User: Here is the target, the kinase binding protein CGI-121 from Geoglobus: MRVYQGRVKVENVREFLSKLPDGCVLVNADYVVDLDSVRFAAEKALKMWEAGKRVAKTLSMEILLHVAATRQINQALELGLREGENRVVVVDVSGCRASLEGLGFREEDVLELDEEKVRRVCEFYDIGDEELEIAGVEKLGLLVRERMALFAISK

Here is the starting minibinder: MSEEEEEIDEEILEVLKEVFPLYEKLRRKRSRKKGKGGSPSTPRVITRFEEVEEIIEYLKAALDQ

Where do they meet?

Model: The binder's first helix runs along the target's helices, from Phe40, Lys44 and Lys47 past Ala149, Ile153 and Leu142 to Ile134 and the acidic Glu130 and Glu131. Its second helix adds contacts alongside. Every structure and outcome here comes from computer prediction, with nothing measured in an assay.

User: What happens with binder Leu26 to Gly, Lys29 to Glu and Tyr58 to Phe?

Model: Leu26 rests on target Glu130 and Ile134, Lys29 pairs with target Glu133, and Tyr58 meets target Ile153. Predicted binding is reduced, so the start remains the running best. The binder shifts, Gly26 and Glu29 only graze Ile134, and Phe58 loses steady contact. Lost packing and added acid near target glutamates may both contribute.

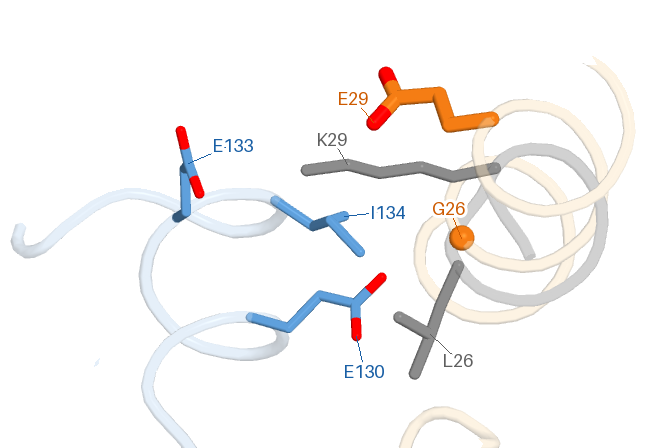
Leu26 to Gly and Lys29 to Glu near target Glu130, Glu133 and Ile134, with old side chains gray, new ones orange and target residues blue. Only one of the repeated predictions is pictured each time, with dashes for its possible hydrogen bonds; some don't hold up in repeat predictions, and the text doesn't count them.

User: And Glu11 to Phe, Val19 to Tyr and Lys25 to Arg?

Model: Glu11 forms a salt bridge with target Lys44, Val19 sits against target Leu142 and Glu146, and Lys25 touches target Ile134. This mutant is dropped, with predicted binding greatly reduced. No reliable placement emerges, so crowding by Tyr19 or the missing bridge can only be suspected.

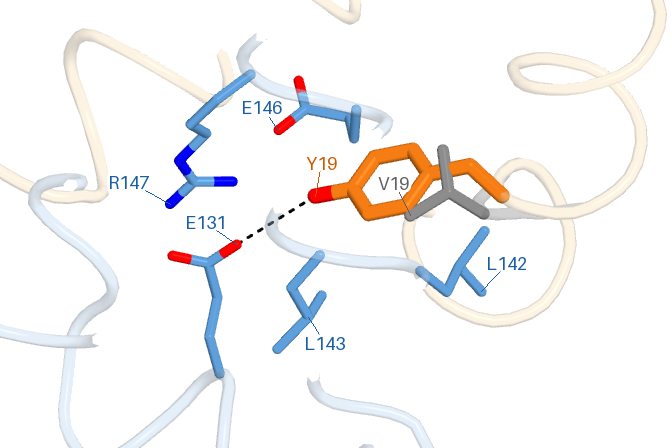
Val19 to Tyr near target Leu142, Leu143 and Glu146.

User: What about Val15 to Phe, Tyr23 to Arg and Leu26 to Arg?

Model: Val15 lies against target Phe40, Arg145 and Glu146, Tyr23 hydrogen-bonds to target Glu131, Glu146 and Arg147, and Leu26 covers target Ile134. Predicted binding is sharply reduced, and the start stays. The binding arrangement becomes uncertain; perhaps these longer side chains do not fit.

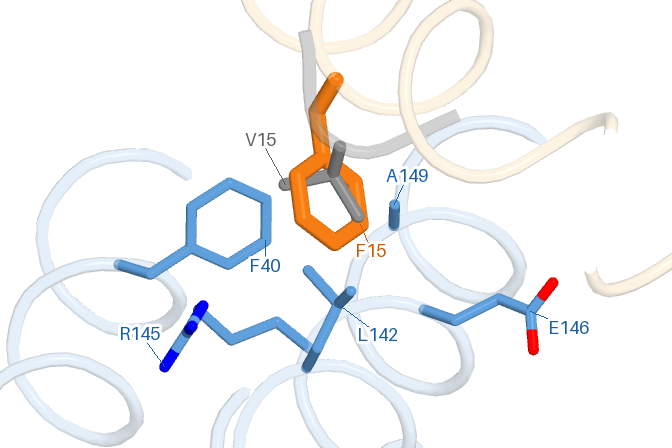
Val15 to Phe near target Phe40, Arg145 and Glu146.

User: How about Glu4 to Ser, Asp9 to Tyr and Tyr23 to Phe?

Model: Glu4 has no steady partner, Asp9 pairs with target Lys44 and Lys47, and Tyr23 makes those hydrogen bonds. Predicted binding is improved, making this the running best. Ser4 brushes target Lys47, Tyr9 reaches target Ile153, and Phe23 still rests on target Glu131 and Glu146. Binder Glu11 gains a bridge to Lys47. New hydrophobic contact may outweigh the lost polar bonds, though no substitution is isolated.

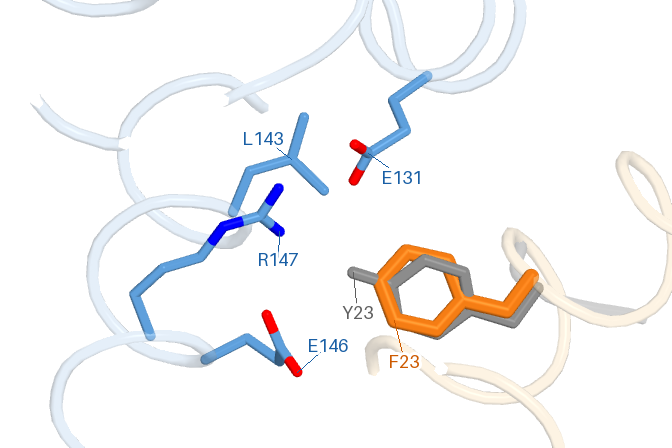
Tyr23 to Phe near target Glu131, Glu146 and Arg147.

User: From there, Val19 to Phe and Leu26 to Asn?

Model: Val19 contacts target Leu142 and Glu146, while Leu26 spans target Glu130, Glu131 and Ile134. The pair leaves predicted binding much reduced and is discarded. Phe19 additionally reaches target Leu143, but Asn26 keeps only Ile134, and binder Phe23 leaves Glu146. The new ring may displace its neighbor, while asparagine offers less hydrophobic surface.

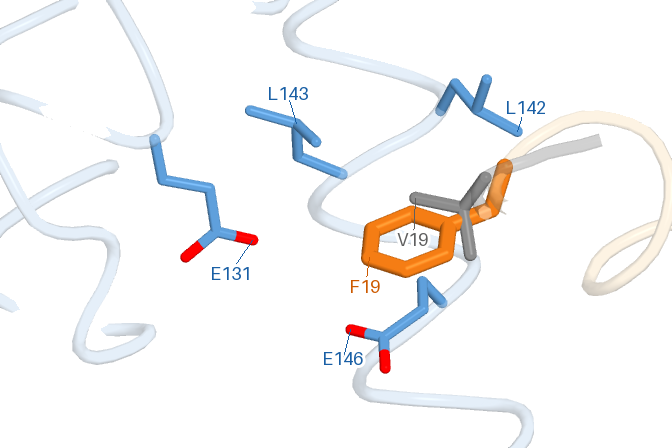
Val19 to Phe near target Leu142, Leu143 and Glu146.

User: What do Ile8 to Ala and Glu14 to Ala do?

Model: Ile8 leans on target Lys44, Lys47 and Met48; Glu14 has no lasting contact. With predicted binding improved, this becomes the running best. Ala8 touches just Lys47, which binder Ser4 and Glu7 now also contact, and Ser4 hydrogen-bonds to target Glu50. The helix may settle closer, or benefit from alanine's helical preference.

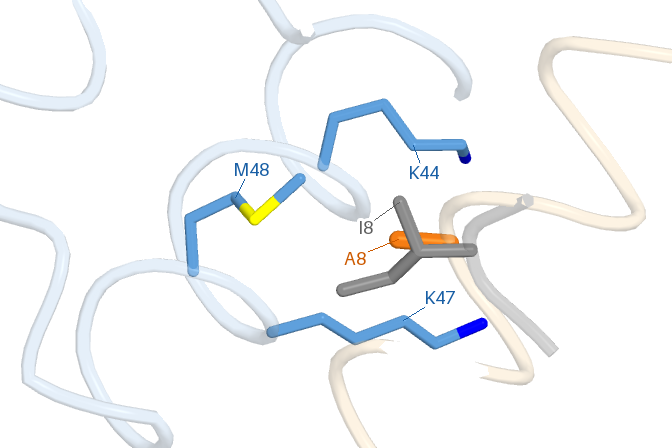
Ile8 to Ala near target Lys44, Lys47 and Met48.

User: And Ile12 to Leu with Ile55 to Gly?

Model: Ile12 nestles among target Lys44, Ala149, Ala152 and Ile153, and Ile55 also meets Ile153. Predicted binding is essentially unchanged, so neither is kept. Leu12 trades Ile153 for target Phe40, and Gly55 hardly reaches Ile153. Leucine probably fills this hydrophobic spot comparably.

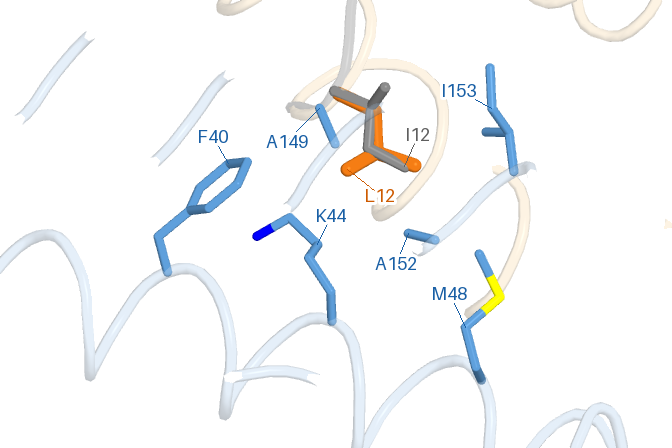
Ile12 to Leu near target Phe40, Ala149 and Ile153.

User: What about Glu7 to Trp, Val15 to Ile, Leu16 to Lys and Glu18 to Leu?

Model: On the target, Glu7 touches Lys47, Val15 touches Phe40 and Arg145, Leu16 covers Ala149 and Leu150, and Glu18 meets Leu142. Predicted binding is severely reduced, and the running best stands. No dependable complex is modelled. Putting lysine's charge against a hydrophobic patch is one plausible cause.

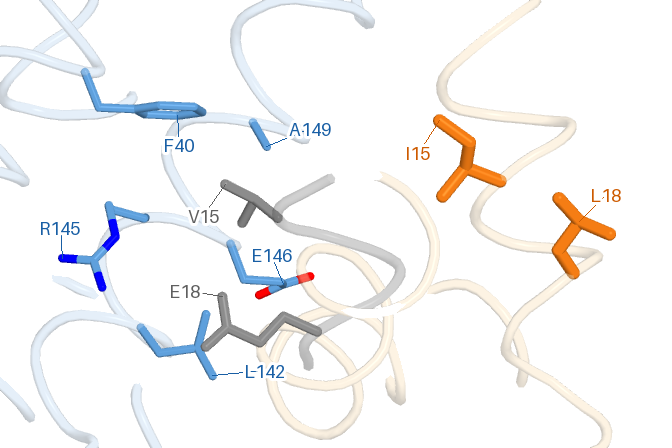
Val15 to Ile and Glu18 to Leu, overlaid on the earlier pose near target Phe40, Leu142 and Arg145.

User: And Ser4 to Trp, Ala8 to Val, Leu26 to Lys and Arg30 to Asp?

Model: Ser4 bonds to target Glu50, Ala8 touches target Lys47, Leu26 lies on target Glu130 and Glu131, and Arg30 pairs with Glu130. The set is rejected because predicted binding is reduced. Trp4 reaches target Met48, Ala51 and Lys53, and Val8 adds target Lys44, but Lys26 moves to target Ile134 and Asp30 loses contact. Losses at the acidic end probably outweigh the gains.

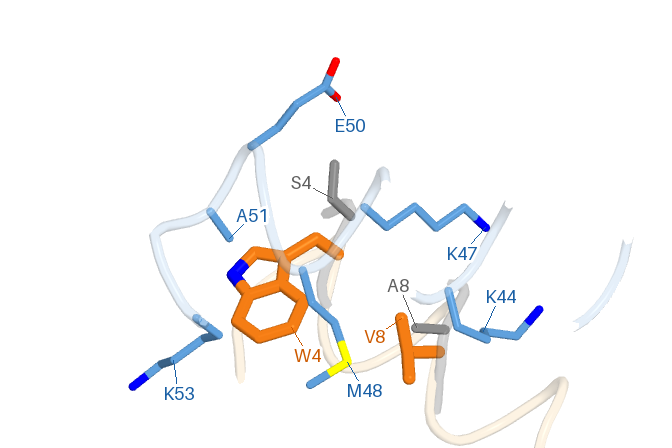
Ser4 to Trp and Ala8 to Val near target Lys47, Met48 and Ala51.

User: How do Ala8 to Met, Glu11 to Gly and Val19 to Thr fare?

Model: Ala8 meets target Lys47, Glu11 bridges target Lys44 and Lys47, and Val19 contacts target Leu142 and Glu146. Here predicted binding is reduced, so nothing carries forward. Met8 adds Lys44 and target Met48, and Thr19 keeps valine's partners, but Gly11 forms neither bridge. That loss, glycine's flexibility or threonine's polarity could be responsible.

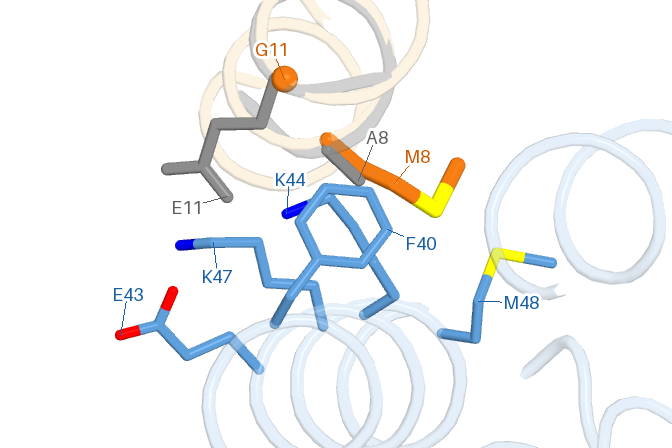
Ala8 to Met and Glu11 to Gly near target Lys44, Lys47 and Met48.

User: What of Glu6 to Arg, Glu10 to Gln and Ser39 to Thr?

Model: None steadily contacts the target; the glutamates are in the first helix and Ser39 is in the loop. Predicted binding stays about level, and the running best is retained. The replacements also stay clear of the target, which likely explains it.

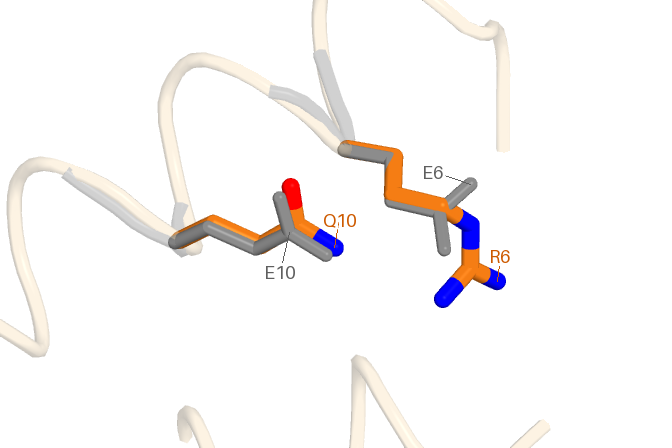
Glu6 to Arg and Glu10 to Gln, with no target residue close enough to draw.

User: And Glu5 to Leu, Glu6 to Arg, Ile55 to Gly and Tyr58 to Lys?

Model: Glu5 pairs with target Lys53, Ile55 touches target Ile153, and Glu6 and Tyr58 now lack steady partners. Together they give improved predicted binding and a new running best. Leu5 lies across target Met48, Ala51 and Lys53, and Lys58 hydrogen-bonds to Ile153's backbone. Arg6 stays free and Gly55 only skims Ile153. Both appeared in unchanged mutants, making Leu5 and Lys58 the likelier contributors.

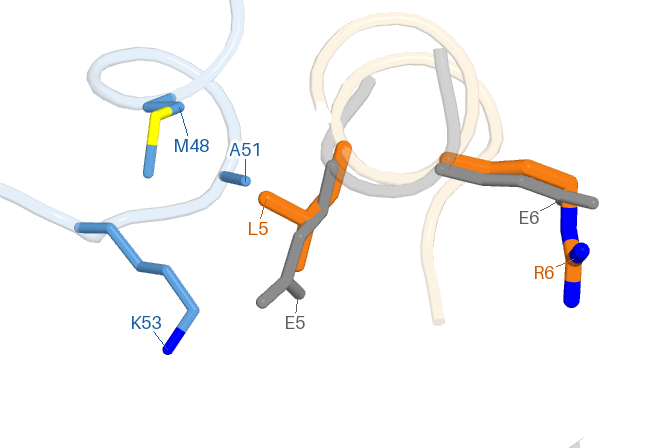
Glu5 to Leu and Glu6 to Arg, with target Met48, Ala51 and Lys53.

User: What about Glu7 to Asp, Lys29 to Met and Arg48 to Leu?

Model: Glu7 pairs with target Lys47, and Lys29 grazes target Glu133 and Ile134. Arg48, in the second helix, bridges target Asp126 and Glu131. Predicted binding is drastically reduced, so the mutant is set aside. The binder has no trustworthy position. Leucine cannot make arginine's salt bridges, a plausible but unisolated cause.

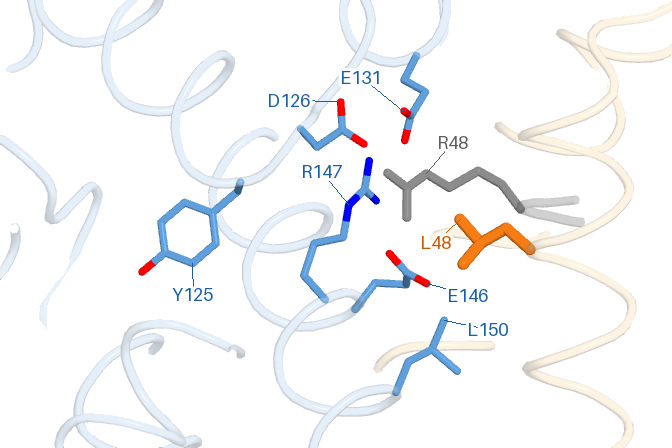
Arg48 to Leu, overlaid on the earlier pose near target Asp126, Glu131 and Arg147.

User: And Ser4 to Trp, Ala8 to Tyr, Lys29 to Arg and Lys58 to Trp?

Model: Ser4 and Lys58 bond to the target backbone at Lys47 and Ile153 respectively, Ala8 touches Lys47, and Lys29 skims target Glu133. Predicted binding is roughly unchanged, and none is adopted. Trp4 and Tyr8 cover Lys47 and target Met48, Arg29 pairs with Glu133, and Trp58 rests on Ile153. Binder Leu5 loses target Ala51 and Lys53, so gains and losses may cancel.

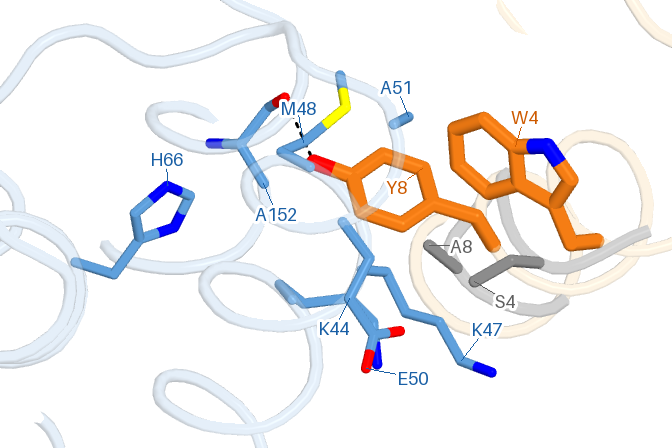
Ala8 to Tyr and Ser4 to Trp near target Lys47, Met48 and Ala152.

User: How about Phe49 to Tyr and Leu59 to Val?

Model: In the second helix, Phe49 has no steady partner and Leu59 touches target Ile153. The running best holds, with predicted binding about the same. Tyr49 remains free and Val59 keeps Ile153, so these conservative substitutions seem tolerated.

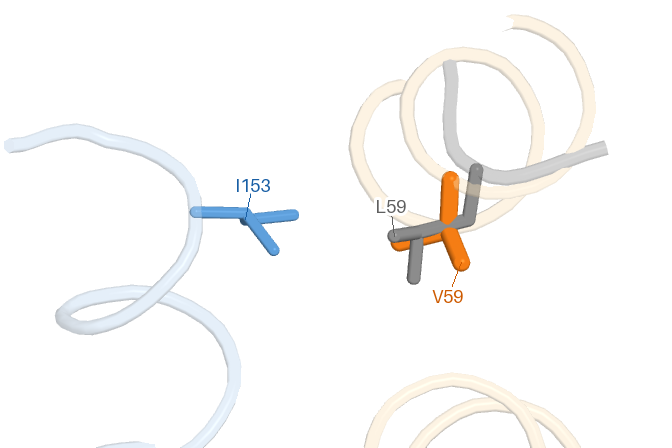
Leu59 to Val beside target Ile153.

User: And Arg30 to Met, Arg44 to Lys and Val45 to Leu?

Model: Binder Arg30 and Arg44 pair with target Glu130 and Asp126 respectively, and Val45 grazes Glu130. Predicted binding is effectively unchanged, so these are left out. Met30 loses contact, binder Lys44 keeps its bridge, and Leu45 meets Glu130 and target Glu131. New hydrogen bonds from binder Ser39 and Ser41 to Glu130 may compensate.

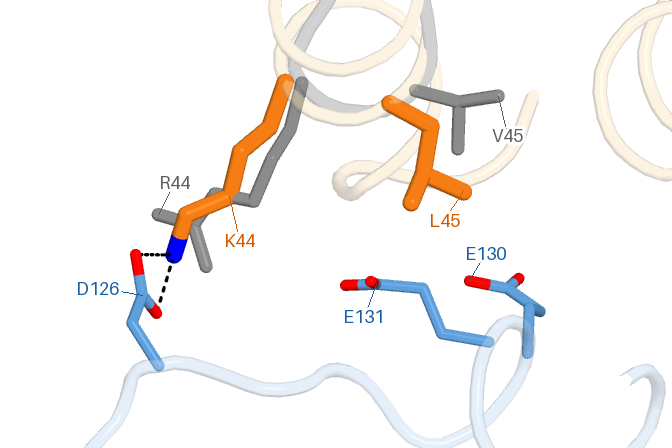
Val45 to Leu and Arg44 to Lys near target Asp126, Glu130 and Glu131.

User: Which design is best overall?

Model: The one carrying Glu4 to Ser, Glu5 to Leu, Glu6 to Arg, Ile8 to Ala, Asp9 to Tyr, Glu14 to Ala, Tyr23 to Phe, Ile55 to Gly and Tyr58 to Lys. Its predicted binding is greatly improved over the start, and its interface is confidently modelled.

Its sequence is: MSESLREAYEEILAVLKEVFPLFEKLRRKRSRKKGKGGSPSTPRVITRFEEVEEGIEKLKAALDQ

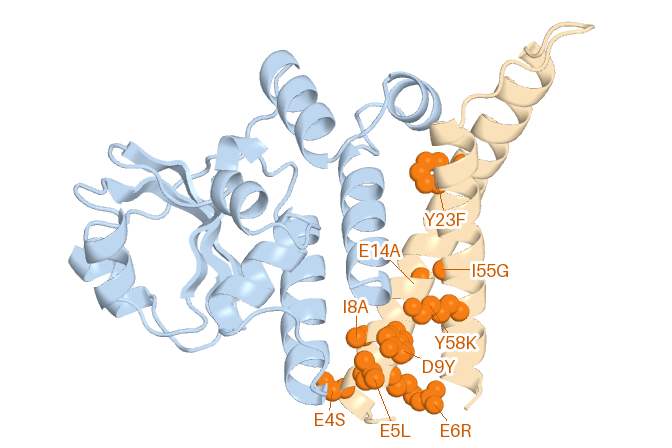
The final complex, with the target pale blue, the binder pale orange and side chains that differ from the start as orange spheres.

User: What does this target want from a binder?

Model: The predictions favor a hydrophobic stripe along the binder's first helix: Leu5 on target Met48 and Ala51, isoleucine or leucine at 12 and Leu16 around target Ala149, compact Val15 and Val19 near target Phe40 and Leu142, Phe23 on target Glu146, and Leu22 and Leu26 on target Ile134. Complementary charges flank it, with binder Glu7 and Glu11 facing target Lys47 or Lys44, and binder Arg48 and a basic residue at 44 facing target Asp126 or Glu131. Binder Lys58 and Leu59 meet target Ile153, with some latitude.

The predictions disfavor enlarging binder position 15 or 19, putting a charge at 16, replacing Leu26 with glycine or polar residues, and removing the charges at 11 or 48. Every substitution came with others, so each of these preferences is an inference.